Reading the interface between a minibinder and a bacterial repressor-like domain

The target, a bacterial tetracycline repressor-like C-terminal domain-containing protein: MAATLREDASMHRLWYDLRNQSLFEESFRDDVLDIDQSLERMIWRVVGLFTELVGSSPAVSPSMAYALFDGLFQQALLRCLSGCESAAADLKASVAQLLDQLVVSV

The starting binder, 82 residues long: MSIEEIVDELSKDFSKERKEQLASLLSRKFSDEEVEEKFKEFKKENPNGDLLDFFEYLLREGVIDMVDLFSAGVPIIMSKYQ

Co-folded model of the target and the binder:
């Protein structure tokens, strides 16, 4: 888990760098927005799968779900790159907790 | 069919480097045989499915988790925007 997060870091670092640069540079902002929206749709499909499996409904909007999971992943990557050995395990636990919070309670 | 061949089949327009990176995500956790079994099931349900669809199928089947999907999803989606 921790090794996987570190090994896949290069594309995630590139993504975060491009997204941050698009706040200042317009030349590729539309492409960055399209990527961001595609990731949001991917996350929303996961939320939809989870709500279907548990027989509930989403408690949040697609944009809110994406923002929350994106924040968790970005923070976990930073912790992992900084030498935190539990970063991947903590991320997995946080993702599970967040999925439970994003649906109407059991 | 190898994991590399499965990834190539589902992402023919991706660069060689990207295909290798995506194949390695699966190779670190699974054998060729394990992935091929799921690929055959996937193609029955989604004959026109792409690589992201396949990773989402693997999530639905409990083969990978959401961390794995997000790890693969960034490079897959970014590969459309060279």
């Amino acid at each position: 888990m921790a090794a996987t997060l570190r090994e896949d870091a290069s594309m995630h670092r590139l993504w975060y760098d491009l997204r941050n640069q698009s706040l200042f540079e317009e030349s590729f902002r539309d492409d960055v927005l399209d990527i961001d929206q595609s990731l949001e749709r991917m996350i929303w499909r996961v939320v939809g799968l989870f709500t279907e499996l548990v027989g509930s409904s989403p408690a949040v909007s697609p944009s809110m779900a994406y923002a929350l999971f994106d924040g968790l992943f970005q923070q976990a990557l930073l912790r992992c790159l900084s030498g935190c050995e539990s970063a991947a395990a903590d991320l997995k636990a946080s993702v599970a907790q967040l999925l439970d919070q994003l649906v109407v309670s059991v | 069919m190898s994991i590399e061949e499965i990834v190539d089949e589902l992402s023919k327009d991706f660069s060689k480097e990207r295909k290798e990176q995506l194949a390695s995500l699966l190779s670190r956790k699974f054998s060729d045989e394990e992935v091929e079994e799921k690929f055959k099931e996937f193609k029955k349900e989604n004959p026109n499915g792409d690589l992201l669809d396949f990773f989402e199928y693997l999530l639905r089947e409990g083969v990978i988790d959401m961390v794995d999907l997000f790890s693969a999803g960034v490079p897959i989606i970014m590969s459309k925007y060279q």

The site is built from target helices. It combines nonpolar residues, including M11, W15, I35, L39, M42, V46 and F73, with charged ones such as E7, D8, R45 and K92. The binder meets it with helices 2, 4 and 5 and a loop. Every structure and outcome here is a computed prediction, untested in the laboratory. Each mutant changes the binder and is compared with the working design, the best one so far, which at first is the starting sequence.

What does I77->N do in helix 5? It is predicted to be harmful. The isoleucine rests against the target's I35, S38 and L39, while asparagine keeps S38 and L39 but loses I35. A polar amide is probably a poor substitute for hydrocarbon on this largely greasy patch.

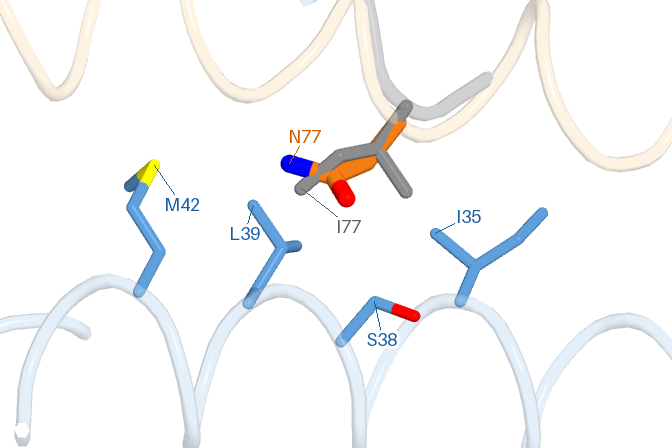
I77->N beside target residues I35, S38, L39 and M42, with the old side chain in gray, the new one in orange and the target's residues in blue. Each close-up shows one of several predicted models, with close polar atoms joined by dashes; the text follows the consensus of the predictions, so the two can differ.

How does E56->A fare in helix 4? The prediction is that it is very harmful. The glutamate lies along the target's R45 and forms a salt bridge with it, a pairing of opposite charges. With alanine, the binder can no longer be placed reliably. Losing both the charge and the reach of the side chain is the likely cause.

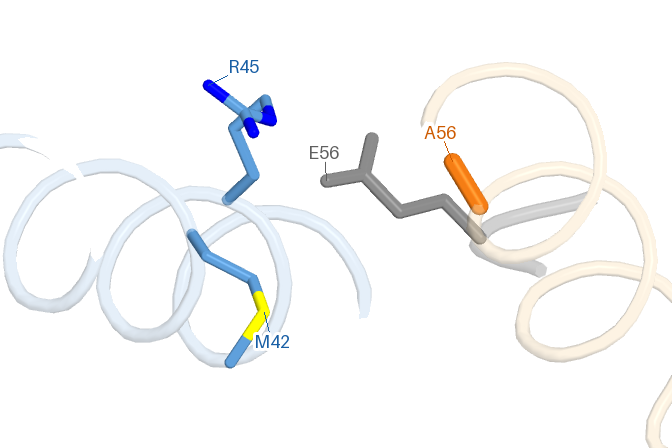
E56->A, laid onto the earlier design's pose, with the target's M42 and R45.

And L52->R, a turn earlier in that helix? This is predicted to be very harmful. Leucine makes a nonpolar contact with the target's M42, and the arginine mutant finds no dependable binding position. A long, positive side chain may sit badly against methionine, especially with the target's own R45 nearby.

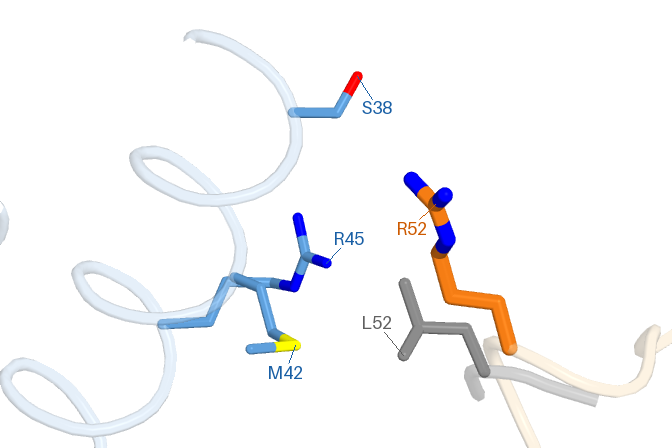
L52->R, overlaid on the earlier pose, with the target's S38, M42 and R45.

What about R60->N? It comes out as harmful in the prediction. Arginine lies against the target's L49, and so does asparagine, so the contacts do not explain the decline. Possibly arginine's longer hydrocarbon stem covers the leucine better.

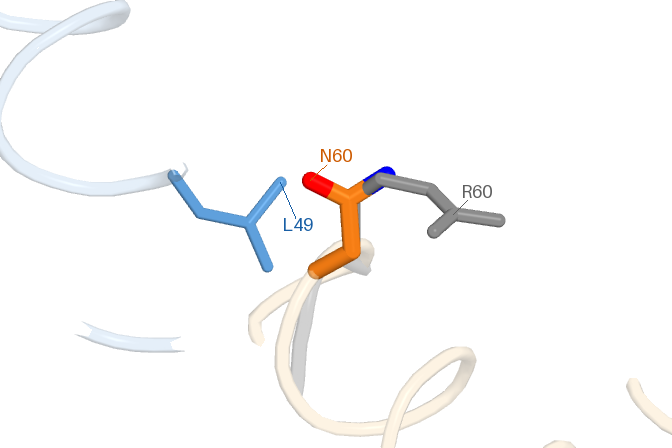
R60->N next to the target's L49.

What happens with V74->W in helix 5? The mutation is predicted to be very harmful. Valine sits among the target's M11, H12, W15 and L39, whereas tryptophan leaves the arrangement of the complex uncertain. A broad, rigid double ring is probably hard to accommodate among those neighbors.

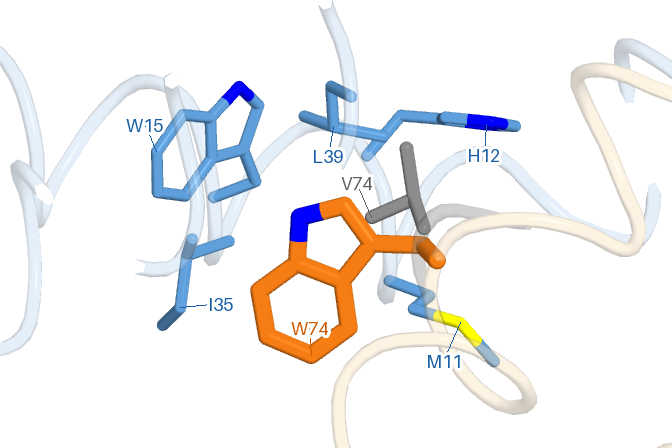
V74->W among the target's M11, H12, W15, I35 and L39.

How does the binder respond to F70->V? This one is predicted to be harmless, with no gain either, so the working design keeps phenylalanine. The ring touches the target's H12, M42, I43 and F73, and valine retains only F73. Elsewhere, the binder's L59 gains the target's L49 and its I77 gains M42, while its V74 loses L39. These adjustments may offset the smaller side chain.

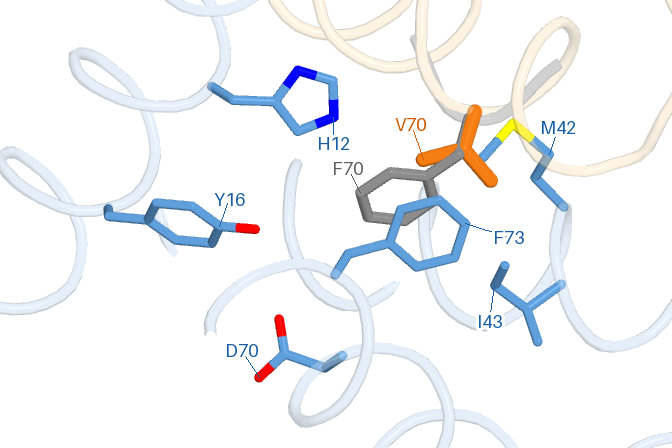
F70->V with the target's H12, Y16, M42, I43, D70 and F73.

Over in helix 2, what comes of R18->Q? The computed effect is very harmful. Arginine leans on the target's M11, and with glutamine no convincing complex emerges. That contact alone hardly explains so large an effect, though arginine's length or its charge could matter.

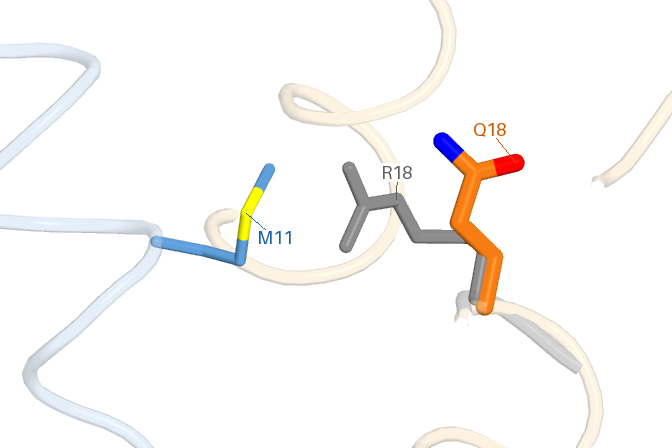
R18->Q, placed on the earlier pose, beside the target's M11.

What follows from M66->L? It is predicted to be harmless but no improvement, and methionine stays. Methionine reaches the target's I43, V46, F69, V95 and L99. Leucine keeps V46, F69 and V95, and the binder's E56 also stops packing against the target's R45. This hydrophobic pocket seems satisfied by either nonpolar side chain, even one that reaches less far.

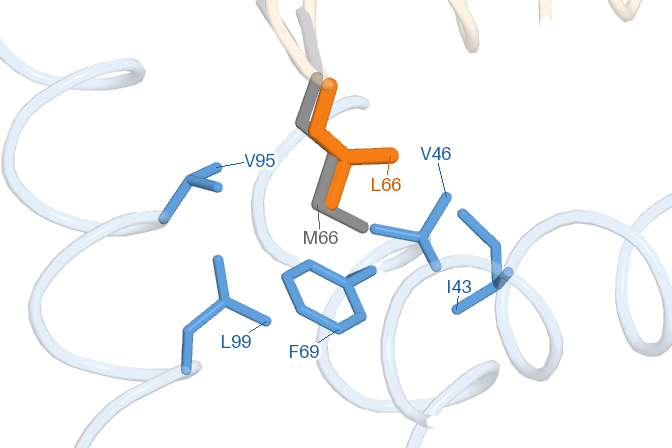
M66->L with the target's I43, V46, F69, V95 and L99.

What should we expect from Q21->I in helix 2? It is predicted to be very harmful. Glutamine only grazes the target's M11, yet the isoleucine mutant has no trustworthy placement. So faint a contact cannot account for that. Perhaps this spot prefers a side chain that can form hydrogen bonds, or dislikes one that branches close to the backbone.

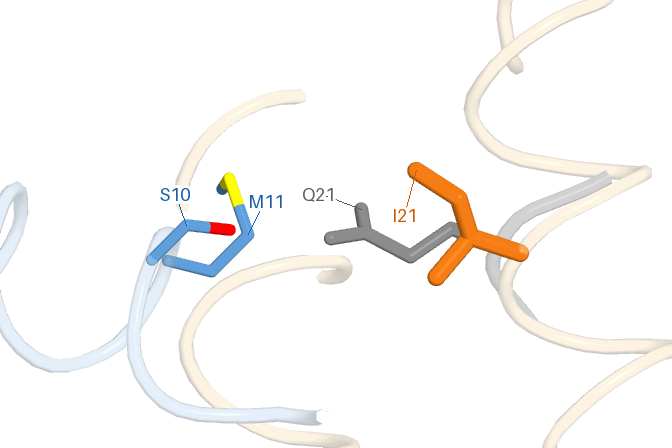
Q21->I, superimposed on the earlier pose, near the target's S10 and M11.

Back in helix 4, how does L52->V do? Very harmful is the prediction. Where leucine meets the target's M42, valine leaves the binder without a reliable position, as arginine did. Being nonpolar is apparently not enough. Leucine's particular shape may be needed, either against the target or to support the binder's own fold.

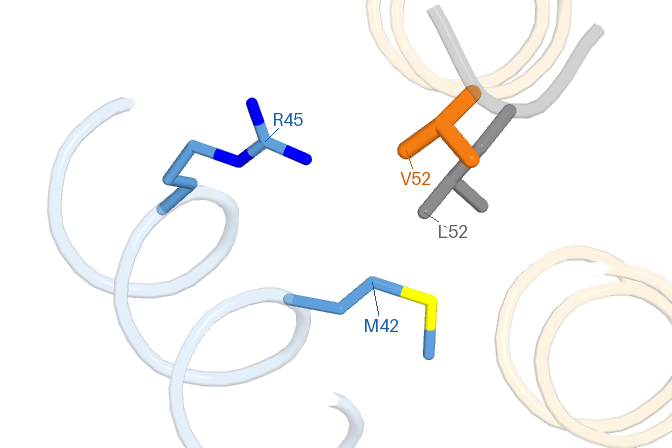
L52->V with the target's M42 and R45.

What does I77->Y bring? It is predicted to be very harmful. Tyrosine keeps isoleucine's contacts with the target's S38 and L39, but trades I35 for M42. Asparagine also lost I35, which suggests that isoleucine fits this surface in a way that neither a small amide nor a large ring reproduces.

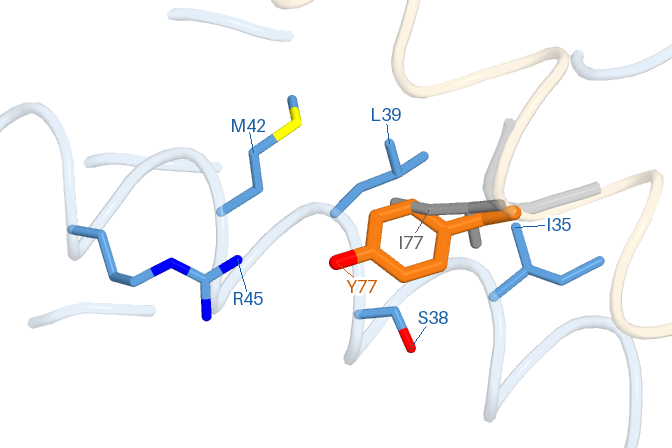
I77->Y with the target's I35, S38, L39, M42 and R45.

And I77->F, the same ring without the hydroxyl? This too is predicted to be very harmful. The binder adopts a different pose, in which phenylalanine touches the target's M42 in place of I35, S38 and L39. Since both aromatic mutants do badly, the ring is a likelier problem than tyrosine's hydroxyl.

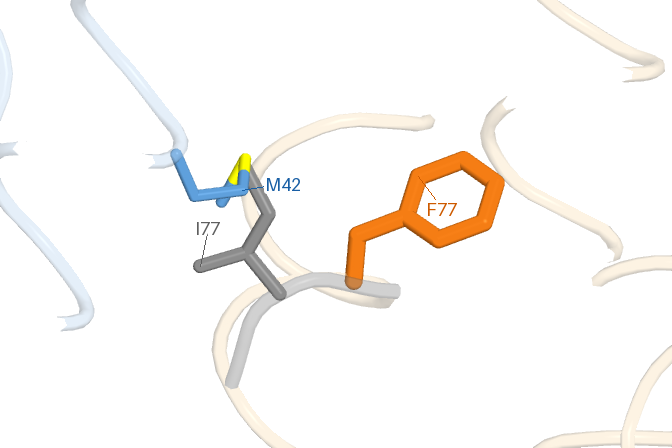
I77->F beside the target's M42, with the old binder laid onto the new pose.

What is the effect of R28->E in helix 2? The reversal of charge is predicted to be very harmful. Arginine lies against the target's E7 and forms salt bridges with E7 and D8, while glutamate merely brushes M1 and T4. The binder's D53 gains a salt bridge to the target's R45, and its R60 loses L49. Most likely the acidic patch repels glutamate, and the new pairing cannot compensate.

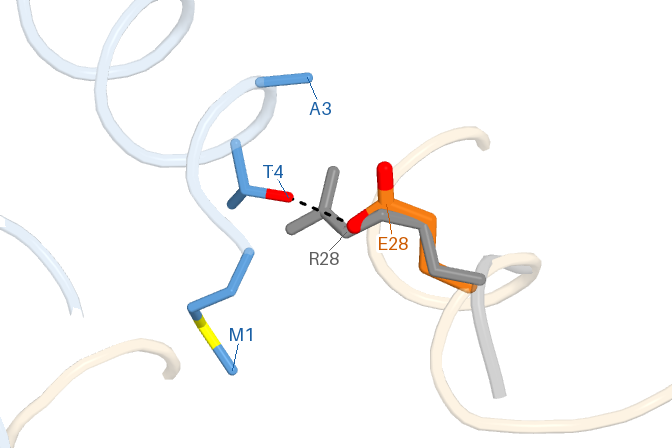
R28->E with the target's M1, A3 and T4, the old binder being laid onto the new pose.

How does V74->K turn out? It is predicted to be harmless, about level with valine, which remains in the working design. Lysine gives up the target's M11 and H12, keeps W15 and L39, and adds a hydrogen bond to Y16. Unlike tryptophan, it is slender and flexible, so its stem can plausibly do the packing while its charged tip finds a polar partner.

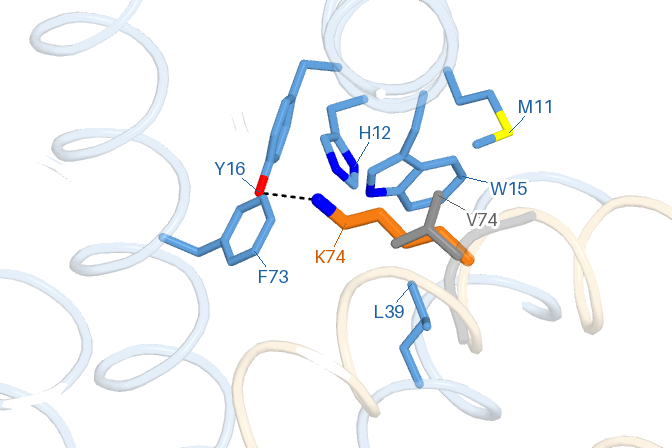
V74->K among the target's M11, H12, W15, Y16, L39 and F73.

What does Q21->A do? The prediction marks it as harmful, though less so than isoleucine. Glutamine's faint touch on the target's M11 gives way to no consistent contact at all. Both nonpolar replacements fall short, hinting that a polar group is useful here.

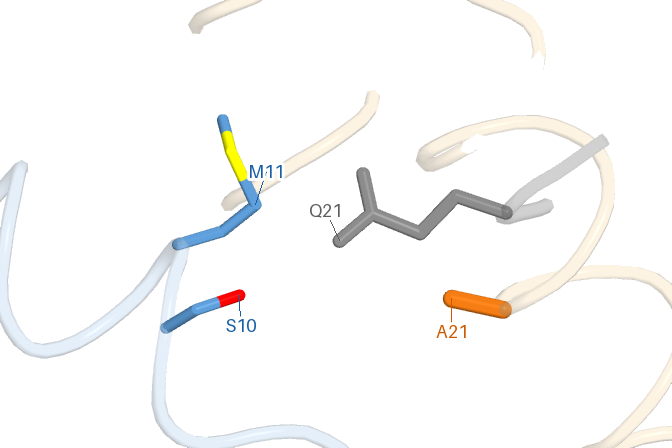
Q21->A near the target's S10 and M11.

And what about Q21->H? It is predicted to be helpful, and this mutant becomes the working design. Where glutamine just skimmed the target's M11, histidine lies against D8 and forms a hydrogen bond with it. Its polar ring can engage an acidic side chain as alanine and isoleucine cannot, which probably accounts for the gain.

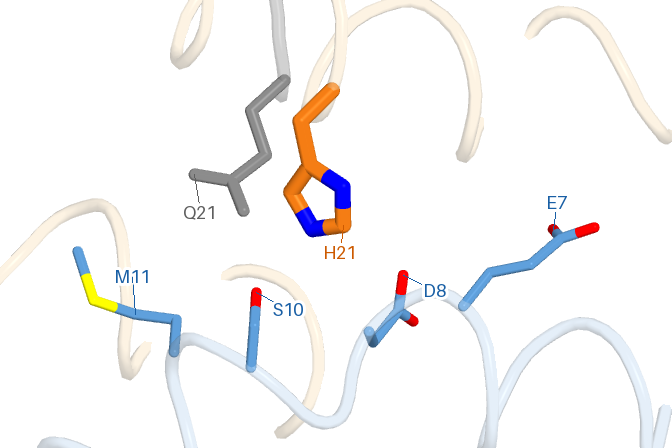
Q21->H with the target's E7, D8, S10 and M11.

With H21 in place, what does F70->W do? The computed effect is helpful, and tryptophan joins H21 in the working design. It keeps phenylalanine's contacts with the target's H12, I43 and F73, loses M42, and adds L39 and Y66. The binder's M66 now reaches the target's F73 as well. Valine was tolerated here, so a ring seems optional, but the larger ring appears to fill space that was going unused.

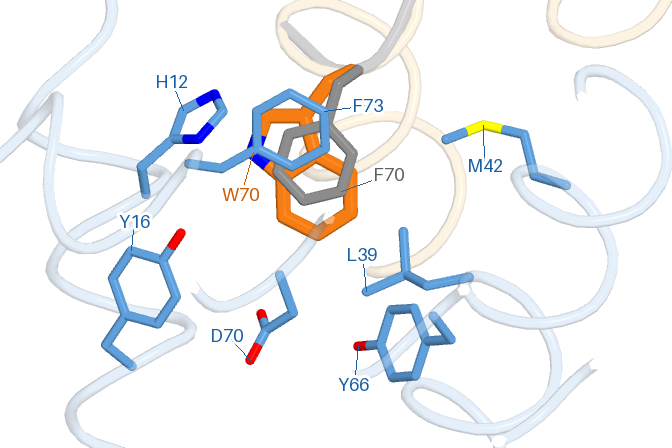
F70->W with the target's H12, Y16, L39, M42, Y66, D70 and F73.

How does E56->D compare with this working design? It is predicted to be harmful, and glutamate is kept. Aspartate preserves the salt bridge to the target's R45 but no longer packs along it, while the binder's W70 gains M42. Taken with the larger setback for alanine, this suggests that the negative charge matters and that glutamate's extra length adds to it.

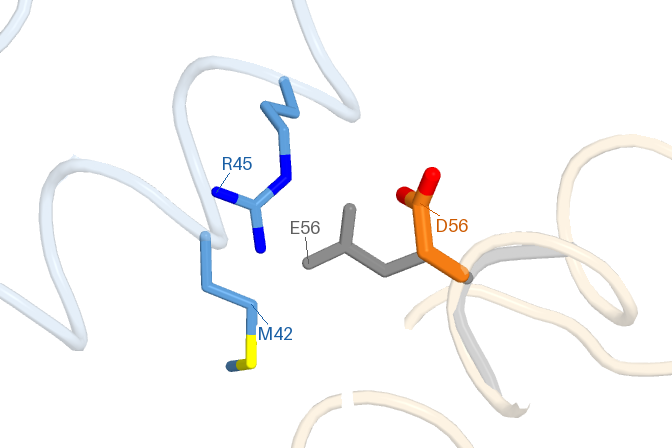
E56->D with the target's M42 and R45.

What comes of M78->L in helix 5? It is predicted to be harmless, without an advantage, so methionine stays. Leucine holds on to the target's M11, W15 and I35 but misses L14. The binder's W70 gains the target's M42, its V74 loses L39, and its S71 loses a hydrogen bond to D8. As at binder position 66, a nonpolar side chain of similar size seems to serve about equally well.

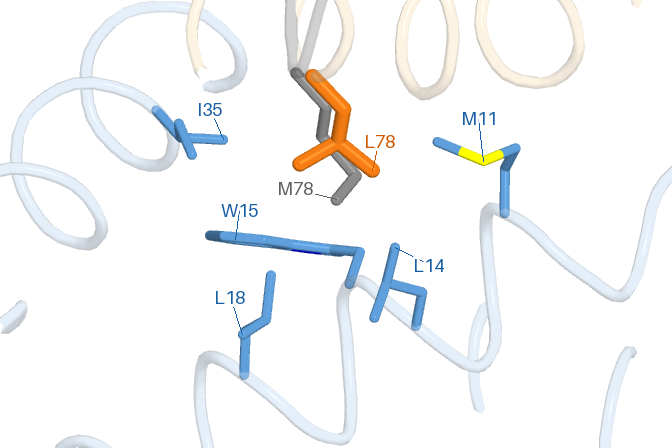
M78->L with the target's M11, L14, W15, L18 and I35.

The best design overall carries Q21->H/F70->W. It is predicted to be far better than the start, and its interface is modelled with confidence. In that model the binder's H21 still lies against the target's D8, although their hydrogen bond is not a firm feature, and the binder's S71 forms hydrogen bonds with D8 and H12.

Its sequence is: MSIEEIVDELSKDFSKERKEHLASLLSRKFSDEEVEEKFKEFKKENPNGDLLDFFEYLLREGVIDMVDLWSAGVPIIMSKYQ

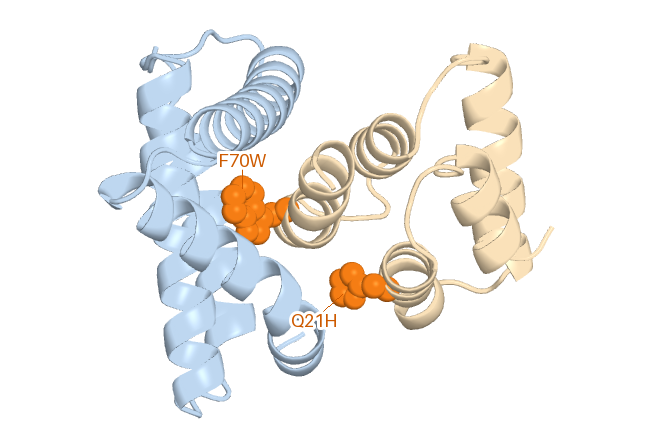
The whole final complex, with the target in pale blue, the binder in pale orange and the side chains that differ from the start as orange spheres.

So what does this target want from a binder? The predictions favor a largely nonpolar face on helix 5, sized position by position. Tryptophan does best at binder position 70, among the target's H12, L39, I43, Y66 and F73. Position 77 favors isoleucine against the target's I35, S38 and L39. Position 74 accepts valine or a flexible lysine, and positions 66 and 78 accept methionine or leucine.

Around that face, the predictions favor complementary polar groups: arginine at binder position 28 for the target's E7 and D8, histidine at 21 for D8, and glutamate at 56 for R45. They also favor keeping the binder's R18, L52 and R60, for less certain reasons. The binder's D65 pairs with the target's K92, and its L59, V67, L69, P75 and Y81 add packing, but none of these is tested by mutation.

The changes that the predictions disfavor are tryptophan at binder position 74, an aromatic ring or asparagine at 77, a negative charge at 28, alanine or isoleucine at 21, arginine or valine at 52, and the shorter side chains tried at 18, 56 and 60.